# Nanobody substitutions against an anti-sigma factor antagonist

The target is an anti-sigma factor antagonist from Bacteroidales.

Target sequence: MNVTIKEQDGNMVAFLAGSLDTAAAAETEKAMSPLNDVKGKDIIIDCTDLEYISSAGLRIFLGILQNAQTKGGHVYIKGINDKVRAIFAITGFSNIFQFK

Starting nanobody, numbered sequentially like the target: QVQLVESGGGVVQPGRSLRLSCAASGSISSIEIMGWYRQAPGKQRELVASIWIGVGFLNYADSVKGRFTISRDNSKNTMYLQMNSLKPEDTAVYYCYALDLSGLAGPGGEIESYWGQGTQVTVSS

The predicted pose of the binder on its target:
């Protein structure tokens, strides 16, 4: 599970690659923590190479969204596969997040 | 196992309010999401509102934002849906649901879902 964070066109983009299972959650949350310092900019979570997401991973995404909302920023999700999309549908994430 | 029992449905005029209740019992300590779906005749079941337990994150369908409020009484293991300013378009069977996400830990994991029997809400003059 890898996380790369870059600023692109005034947005903060986090590129996720691999399986965000329970074992990877703590390291992933730490690697994504710079997104909690973003103010007034949009955040893009690029899931193009994300293979799986656990309930612990879903809570990381919620934490990022909640923090961004208090600071006037928007969070967008880009590029989810069919398995992640099904998890998002049943948990309500499809309704919570905006998609690009 | 988890049992969910809905109540509070009925027939009301447009602009009125109803309050739905969902009492949960059984093995509820592992439930991470609770909420409401609705299904109108000839339509697919759609999410109305949900709550992430513990975190307290609330989710609403756009069609009900500002009119409906989801809440939970932890001491009674009961979830509520306050439905204000009801419209004919809100006519549906409303289902309480609960999700156990504890199995969603790695590939091959499963989400367990539990559903109530449904309660009819009819908004008609």
């Amino acid at each position: 599970m890898n996380v790369t964070i870059k600023e692109q066109d005034g947005n903060m983009v986090a590129f996720l690659a691999g399986s965000l299972d329970t074992a990877a959650a703590a390291e992933t949350e730490k690697a994504m923590s710079p997104l909690n310092d973003v103010k007034g900019k949009d955040i893009i979570i690029d899931c193009t190479d994300l293979e799986y997401i656990s309930s612990a991973g879903l809570r990381i995404f919620l934490g990022i969204l909640q923090n961004a909302q208090t600071k006037g920023g928007h969070v967008y999700i880009k590029g989810i596969n069919d398995k992640v999309r099904a998890i998002f549908a049943i948990t309500g994430f499809s309704n919570i997040f905006q998609f690009k | 196992q988890v049992q969910l029992v809905e109540s509070g449905g009925g027939v009301v005029q447009p602009g009125r309010s109803l309050r739905l209740s969902c009492a949960a019992s059984g093995s509820i300590s592992s439930i991470e999401i609770m909420g409401w779906y609705r299904q109108a005749p000839g339509k697919q079941r759609e999410l109305v509102a949900s709550i992430w337990i513990g975190v307290g994150f609330l989710n609403y369908a756009d069609s009900v934002k500002g009119r409906f409020t989801i809440s939970r009484d932890n001491s009674k293991n009961t979830m509520y849906l306050q439905m204000n300013s009801l419209k004919p378009e809100d006519t549906a069977v409303y289902y309480c649901y609960a999700l156990d996400l504890s199995g969603l830990a790695g590939p091959g994991g499963e989400i367990e879902s539990y559903w109530g029997q449904g309660t009819q809400v009819t908004v008609s003059s």

All structures and binding effects described here come from computation, not measurement.

## Trial 1

Q: With the starting nanobody as the baseline, what does W52R do in CDR2?

A: It comes out far behind in the prediction and is dropped. The binder's Trp52 rests against target Leu58, Leu62 and Phe93, whereas the arginine variant has no reliable modelled placement. A charged side chain probably suits this hydrophobic patch poorly.

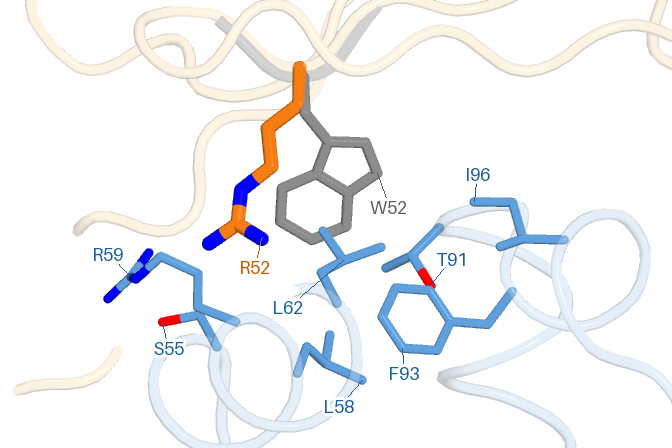
W52R laid onto the earlier pose near target Leu58, Leu62 and Phe93, with the old side chain gray, the new one orange and target residues blue. Here and below, any dashes link polar atoms that lie close in one sampled model; the text follows the consensus of the predictions, so the two can differ.

## Trial 2

Q: How does L101Y/L104Y/P107Y fare in CDR3?

A: Predicted affinity is far lower, so the baseline stays. Binder Leu101 and Leu104 both contact target Ser55 and hydrogen-bond to it through their backbones, while Pro107 lies against target Tyr52. The variant cannot be positioned with confidence. The tyrosines may crowd the loop, but none can be blamed individually.

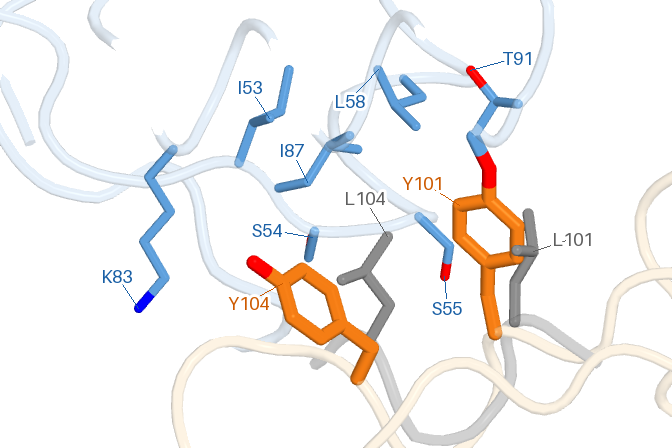
L104Y and L101Y with target Ser54, Ser55, Ile87 and Thr91.

## Trial 3

Q: What follows from F57L/N59D in CDR2?

A: The variant scores below the baseline and is set aside. Binder Phe57 spans target Leu62, Leu65, Gln66 and Ile96, but leucine reaches only Ile96. Binder Asp59 keeps asparagine's hydrogen bond to target Asn95 yet loses contact with Ile96. Thinner hydrophobic coverage is a plausible cause.

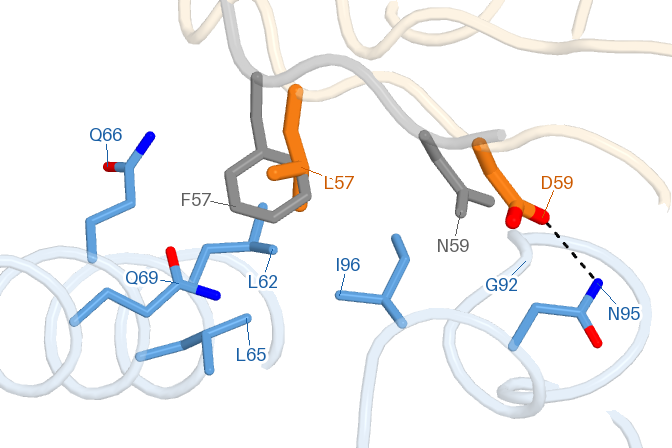
F57L and N59D with target Leu62, Leu65, Gln66, Asn95 and Ile96.

## Trial 4

Q: What happens when F57H/L104W changes CDR2 and CDR3 together?

A: This is a much poorer predicted binder and is not kept. Its placement is too uncertain to read contacts from. Histidine may be too polar beside target Leu62 and Ile96, or tryptophan too bulky where the binder's Leu104 meets target Ser54, Ser55 and Ile87.

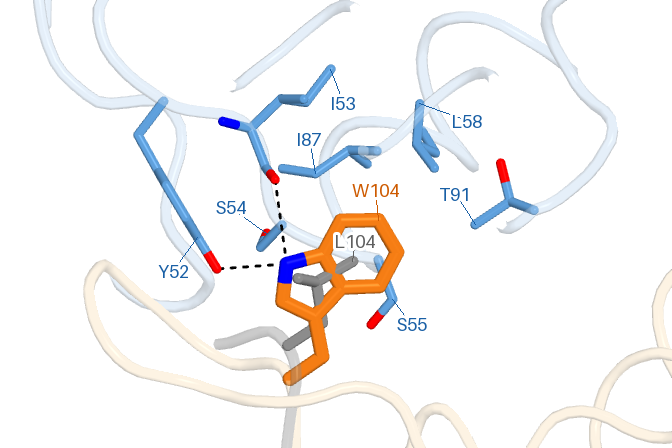
L104W with target Ser54, Ser55 and Ile87.

## Trial 5

Q: What is the effect of smaller CDR2 side chains in V55A/F57S?

A: The pair scores far below the baseline and is discarded. Binder Ala55, like the valine before it, only grazes the target. Binder Ser57 hydrogen-bonds to target Gln66 but gives up phenylalanine's packing against Leu62, Leu65 and Ile96, and CDR3 loses some contact with target Ser55. The new bond apparently cannot make up for these losses.

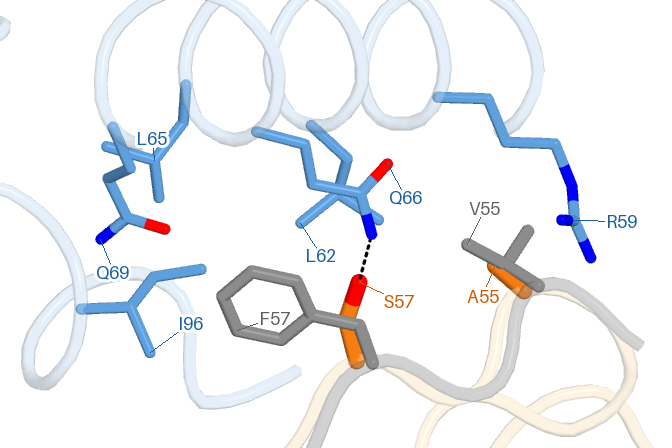
F57S and V55A with target Arg59, Leu62, Gln66 and Ile96.

## Trial 6

Q: How does W52Y/N59Q/I111V, spanning CDR2 and CDR3, compare?

A: Predicted affinity is about the same, and the baseline stands. Binder Tyr52 keeps target Leu62 and Phe93, trades Leu58 for Ile96, and hydrogen-bonds to the Thr91 backbone. Binder Gln59 loses target Asn95 but retains Ile96, while Val111 still meets target Ile90. Gains and losses may cancel.

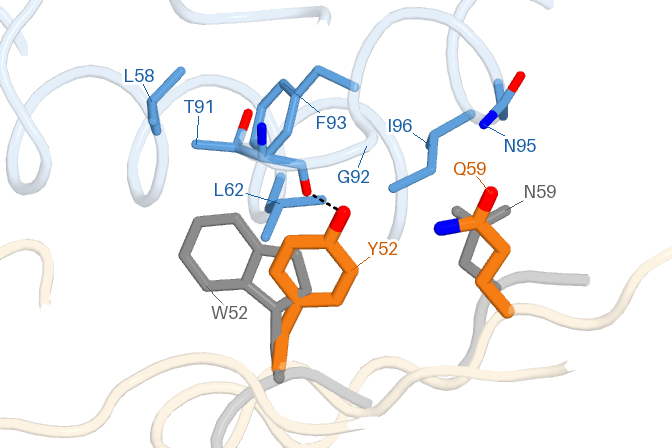
W52Y and N59Q with target Leu62, Thr91, Phe93, Asn95 and Ile96.

## Trial 7

Q: What does L104I/A105S do in CDR3?

A: It comes out behind in the prediction and is dropped. Binder Ser105 preserves alanine's backbone bonds to target Thr22. Binder Ile104 gains a backbone bond to target Tyr52, but loses leucine's contact with Ile87 and its hydrogen bonds to Ser55. Branching close to the backbone may shift the loop.

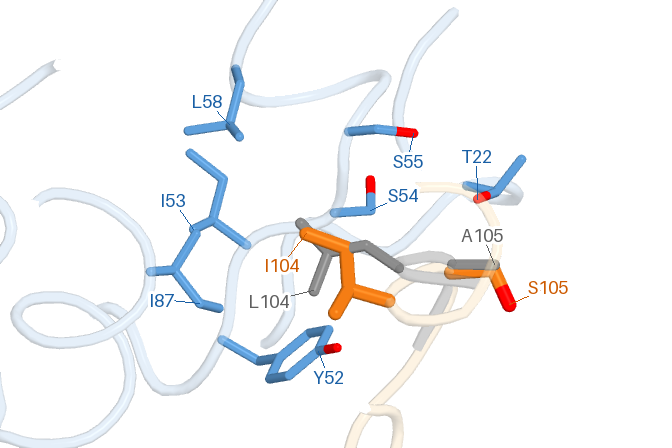
L104I and A105S with target Thr22, Tyr52, Ser55 and Ile87.

## Trial 8

Q: Does L99M in CDR3 make a difference?

A: It scores level with the baseline and is not adopted. Methionine lies against target Ile90 just as the binder's Leu99 does, suggesting that either nonpolar side chain serves.

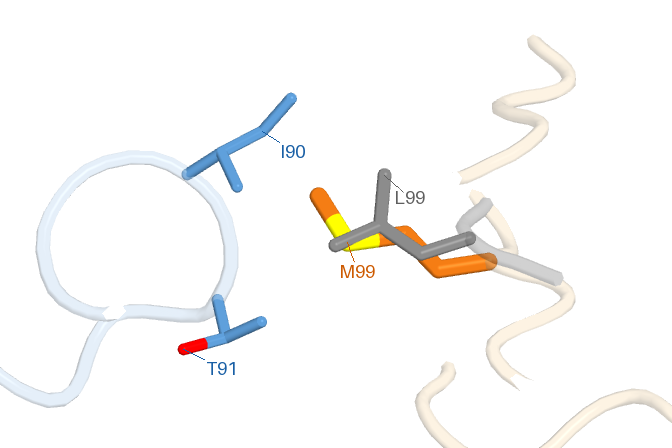
L99M with target Ile90 and Thr91.

## Trial 9

Q: What comes of I33Y/L101N/P107Y in CDR1 and CDR3?

A: Predicted affinity is much lower, leaving the baseline in place. Binder Ile33 and Leu101 originally touch target Thr91, and Pro107 meets target Tyr52. No dependable arrangement emerges for the variant, so the cause is unresolved. P107Y also appears in trial 2, but is never tested alone.

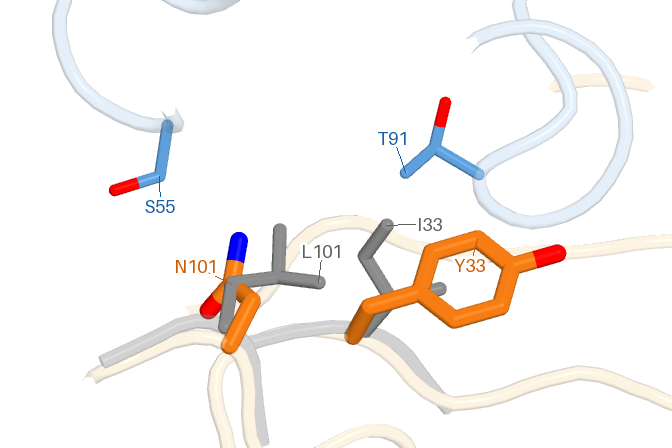
L101N and I33Y laid onto the earlier pose beside target Ser55 and Thr91.

## Trial 10

Q: Where does W52F/A105L/P107G, in CDR2 and CDR3, land?

A: It lands far behind in the prediction and is discarded. Binder Phe52 keeps tryptophan's partners and adds target Arg59. In the binder's CDR3, Leu105 touches target Thr22 without the former backbone bonds, Gly107 only brushes the surface, and Leu101 and Leu104 lose bonds to target Ser55. Despite new hydrogen bonds elsewhere, a disturbed CDR3 seems the likeliest explanation.

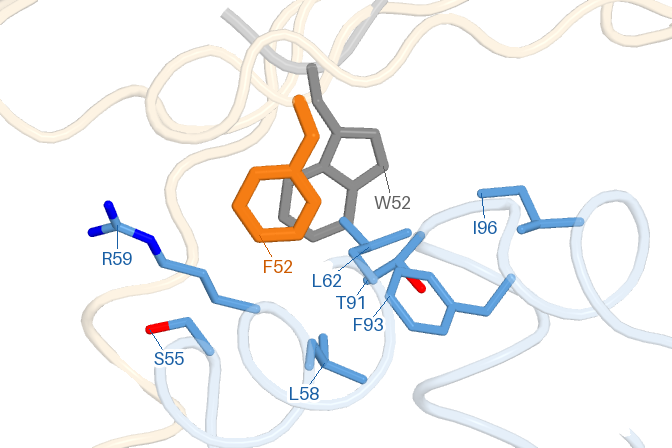
W52F with target Leu58, Arg59, Leu62 and Phe93.

## Trial 11

Q: How does I33Y/N59L/L104H, with a substitution in each CDR, perform?

A: It is a poorer predicted binder and is not kept. Binder Tyr33 still meets target Thr91, and Leu59 contacts target Gly92 and Ile96 while giving up Asn95. Binder His104 makes no lasting contact, and Phe57 loses target Leu65 and Gln66. Losing leucine's hold around target Ser55 plausibly contributes.

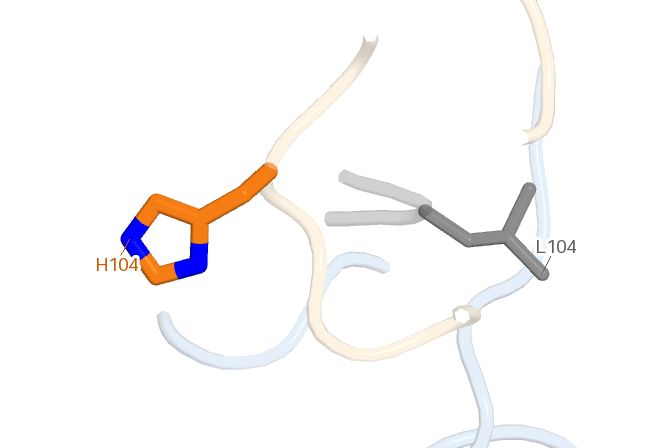
L104H with the old binder laid onto the new pose, and no target residue near enough to draw.

## Trial 12

Q: What does V55F do in CDR2?

A: It comes out ahead in the prediction and becomes the baseline. Binder Val55 merely skims target Gln66, whereas phenylalanine settles against Arg59 and Leu62. Binder Trp52 also gains a hydrogen bond to the target's Thr91 backbone, though Asn59 loses target Ile96. The ring probably helps by covering helix surface that valine cannot reach.

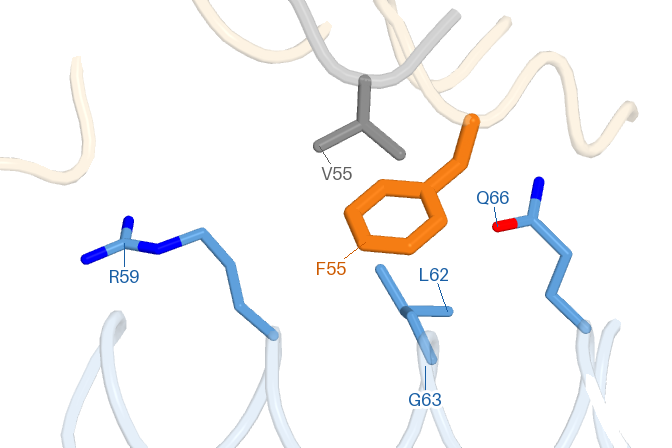
V55F with target Arg59, Leu62, Gly63 and Gln66.

## Trial 13

Q: What is the result of L58P/A105T in CDR2 and CDR3?

A: Predicted affinity is higher, and both substitutions are carried forward. Binder Thr105 keeps the backbone bonds to target Thr22 and adds packing against it. Binder Pro58 has no persistent contact, where leucine only grazed target Ile96. The added packing may help, or proline may stiffen CDR2; the trial cannot separate them.

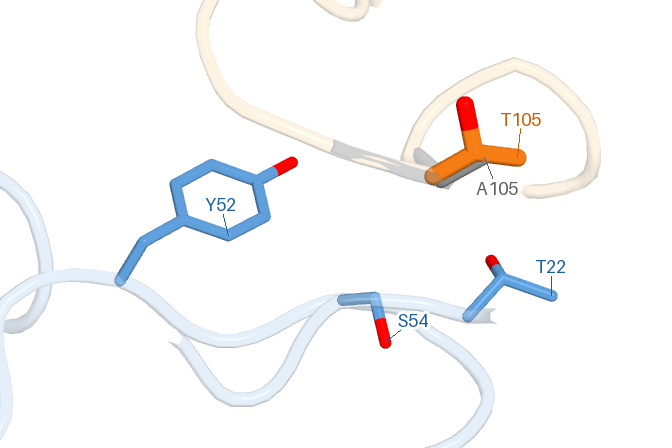
A105T with target Thr22, Tyr52 and Ser54.

## Trial 14

Q: How does F57S/L104P fare across those same loops?

A: It scores far below the baseline and is dropped. No trustworthy placement is found. Serine removes the binder ring covering target Leu62 and Ile96, while proline lacks a backbone NH and could distort the loop beside target Ser55. Either might be responsible.

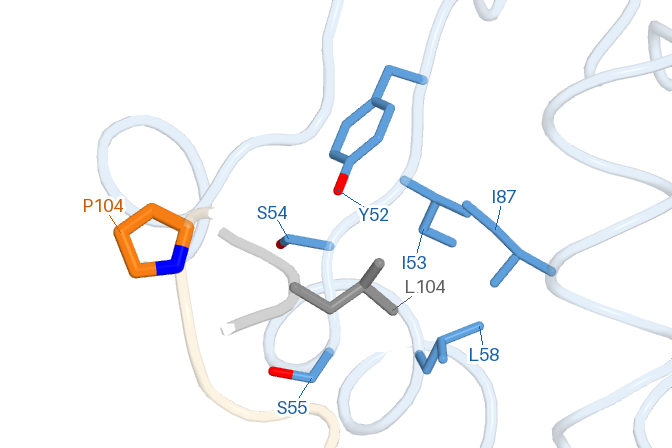
L104P laid onto the earlier pose near target Ser54, Ser55 and Ile87.

## Trial 15

Q: What happens with F57I/N59F/S113T in CDR2 and CDR3?

A: This is a better predicted binder and becomes the baseline. Binder Ile57 retains target Leu62, Gln66 and Ile96, losing Leu65. Binder Phe59 exchanges the hydrogen bond to target Asn95 for packing against Thr91, Gly92 and Ile96, while Thr113 just brushes target Ile90. The backbones of binder Phe55 and Tyr60 gain bonds to target Gln66 and Asn95, respectively. Broader nonpolar coverage may explain the gain, though no substitution is isolated.

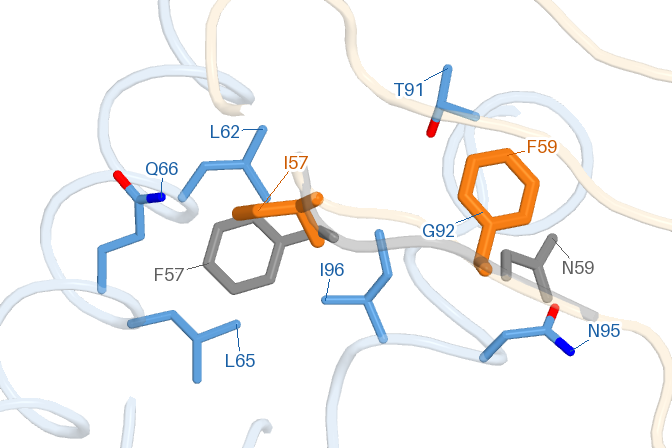
F57I and N59F with target Leu62, Gln66, Thr91, Gly92 and Ile96.

## Trial 16

Q: What does L104F do on its own in CDR3?

A: Predicted affinity is lower, so leucine stays. Binder Phe104 keeps leucine's partners and adds target Tyr52 and further hydrogen bonding to Ser55, but binder Leu101 loses target Thr91. The contacts do not clearly explain the decline; the ring may displace part of the loop.

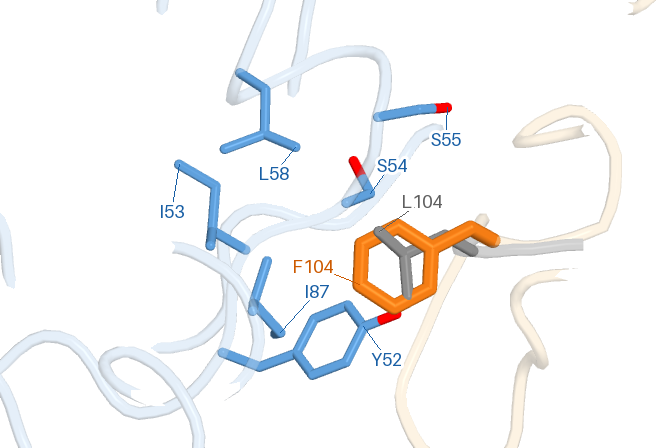
L104F with target Tyr52, Ser54, Ser55 and Ile87.

## Trial 17

Q: How does L99F in CDR3 compare?

A: It is about even in the prediction, and the baseline is retained. Binder Phe99 meets target Ile90 as leucine does, while binder Ile57 loses target Leu62. As with methionine, the change finds no new partner.

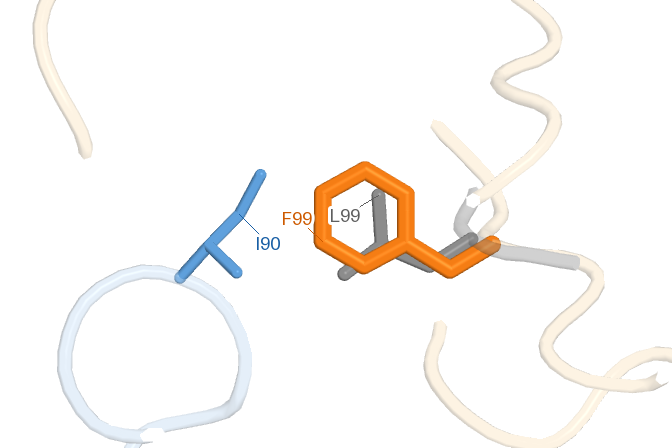
L99F beside target Ile90.

## The resulting design

The best design carries V55F/F57I/L58P/N59F/A105T/S113T. Its predicted affinity is far higher than that of the starting nanobody, and its interface is modelled with confidence.

Final sequence: QVQLVESGGGVVQPGRSLRLSCAASGSISSIEIMGWYRQAPGKQRELVASIWIGFGIPFYADSVKGRFTISRDNSKNTMYLQMNSLKPEDTAVYYCYALDLSGLTGPGGEIETYWGQGTQVTVSS

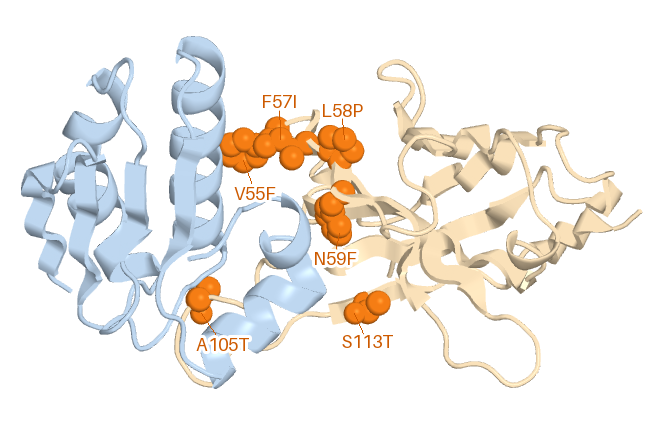
The final complex, with the target pale blue, the binder pale orange and side chains that differ from the start as orange spheres.

## What the target wants from a binder

The predictions favor broad nonpolar coverage by CDR2 of the largely helical patch around target Leu58, Leu62, Phe93 and Ile96. On the binder, that means an aromatic residue at 52, phenylalanine at 55, and a hydrophobic pairing such as Ile57 with Phe59. Binder Glu32 keeps a salt bridge to target Arg59 throughout the accepted designs, and Ile33 meets target Thr91, though neither is tested alone.

In CDR3, they favor preserving the backbone bonds to target Thr22, Tyr52 and Ser55, with binder Leu101, Leu104, Thr105 and Pro107 supplying the packing. Every variant replacing Leu104 scores lower, although only phenylalanine is tried alone. Binder position 99, facing target Ile90, accepts leucine, methionine or phenylalanine.

The predictions disfavor arginine at binder position 52, and combinations that put polar residues at 57 or replace Leu101 or Pro107. Extra contacts alone do not guarantee higher predicted affinity, especially when neighboring ones are lost.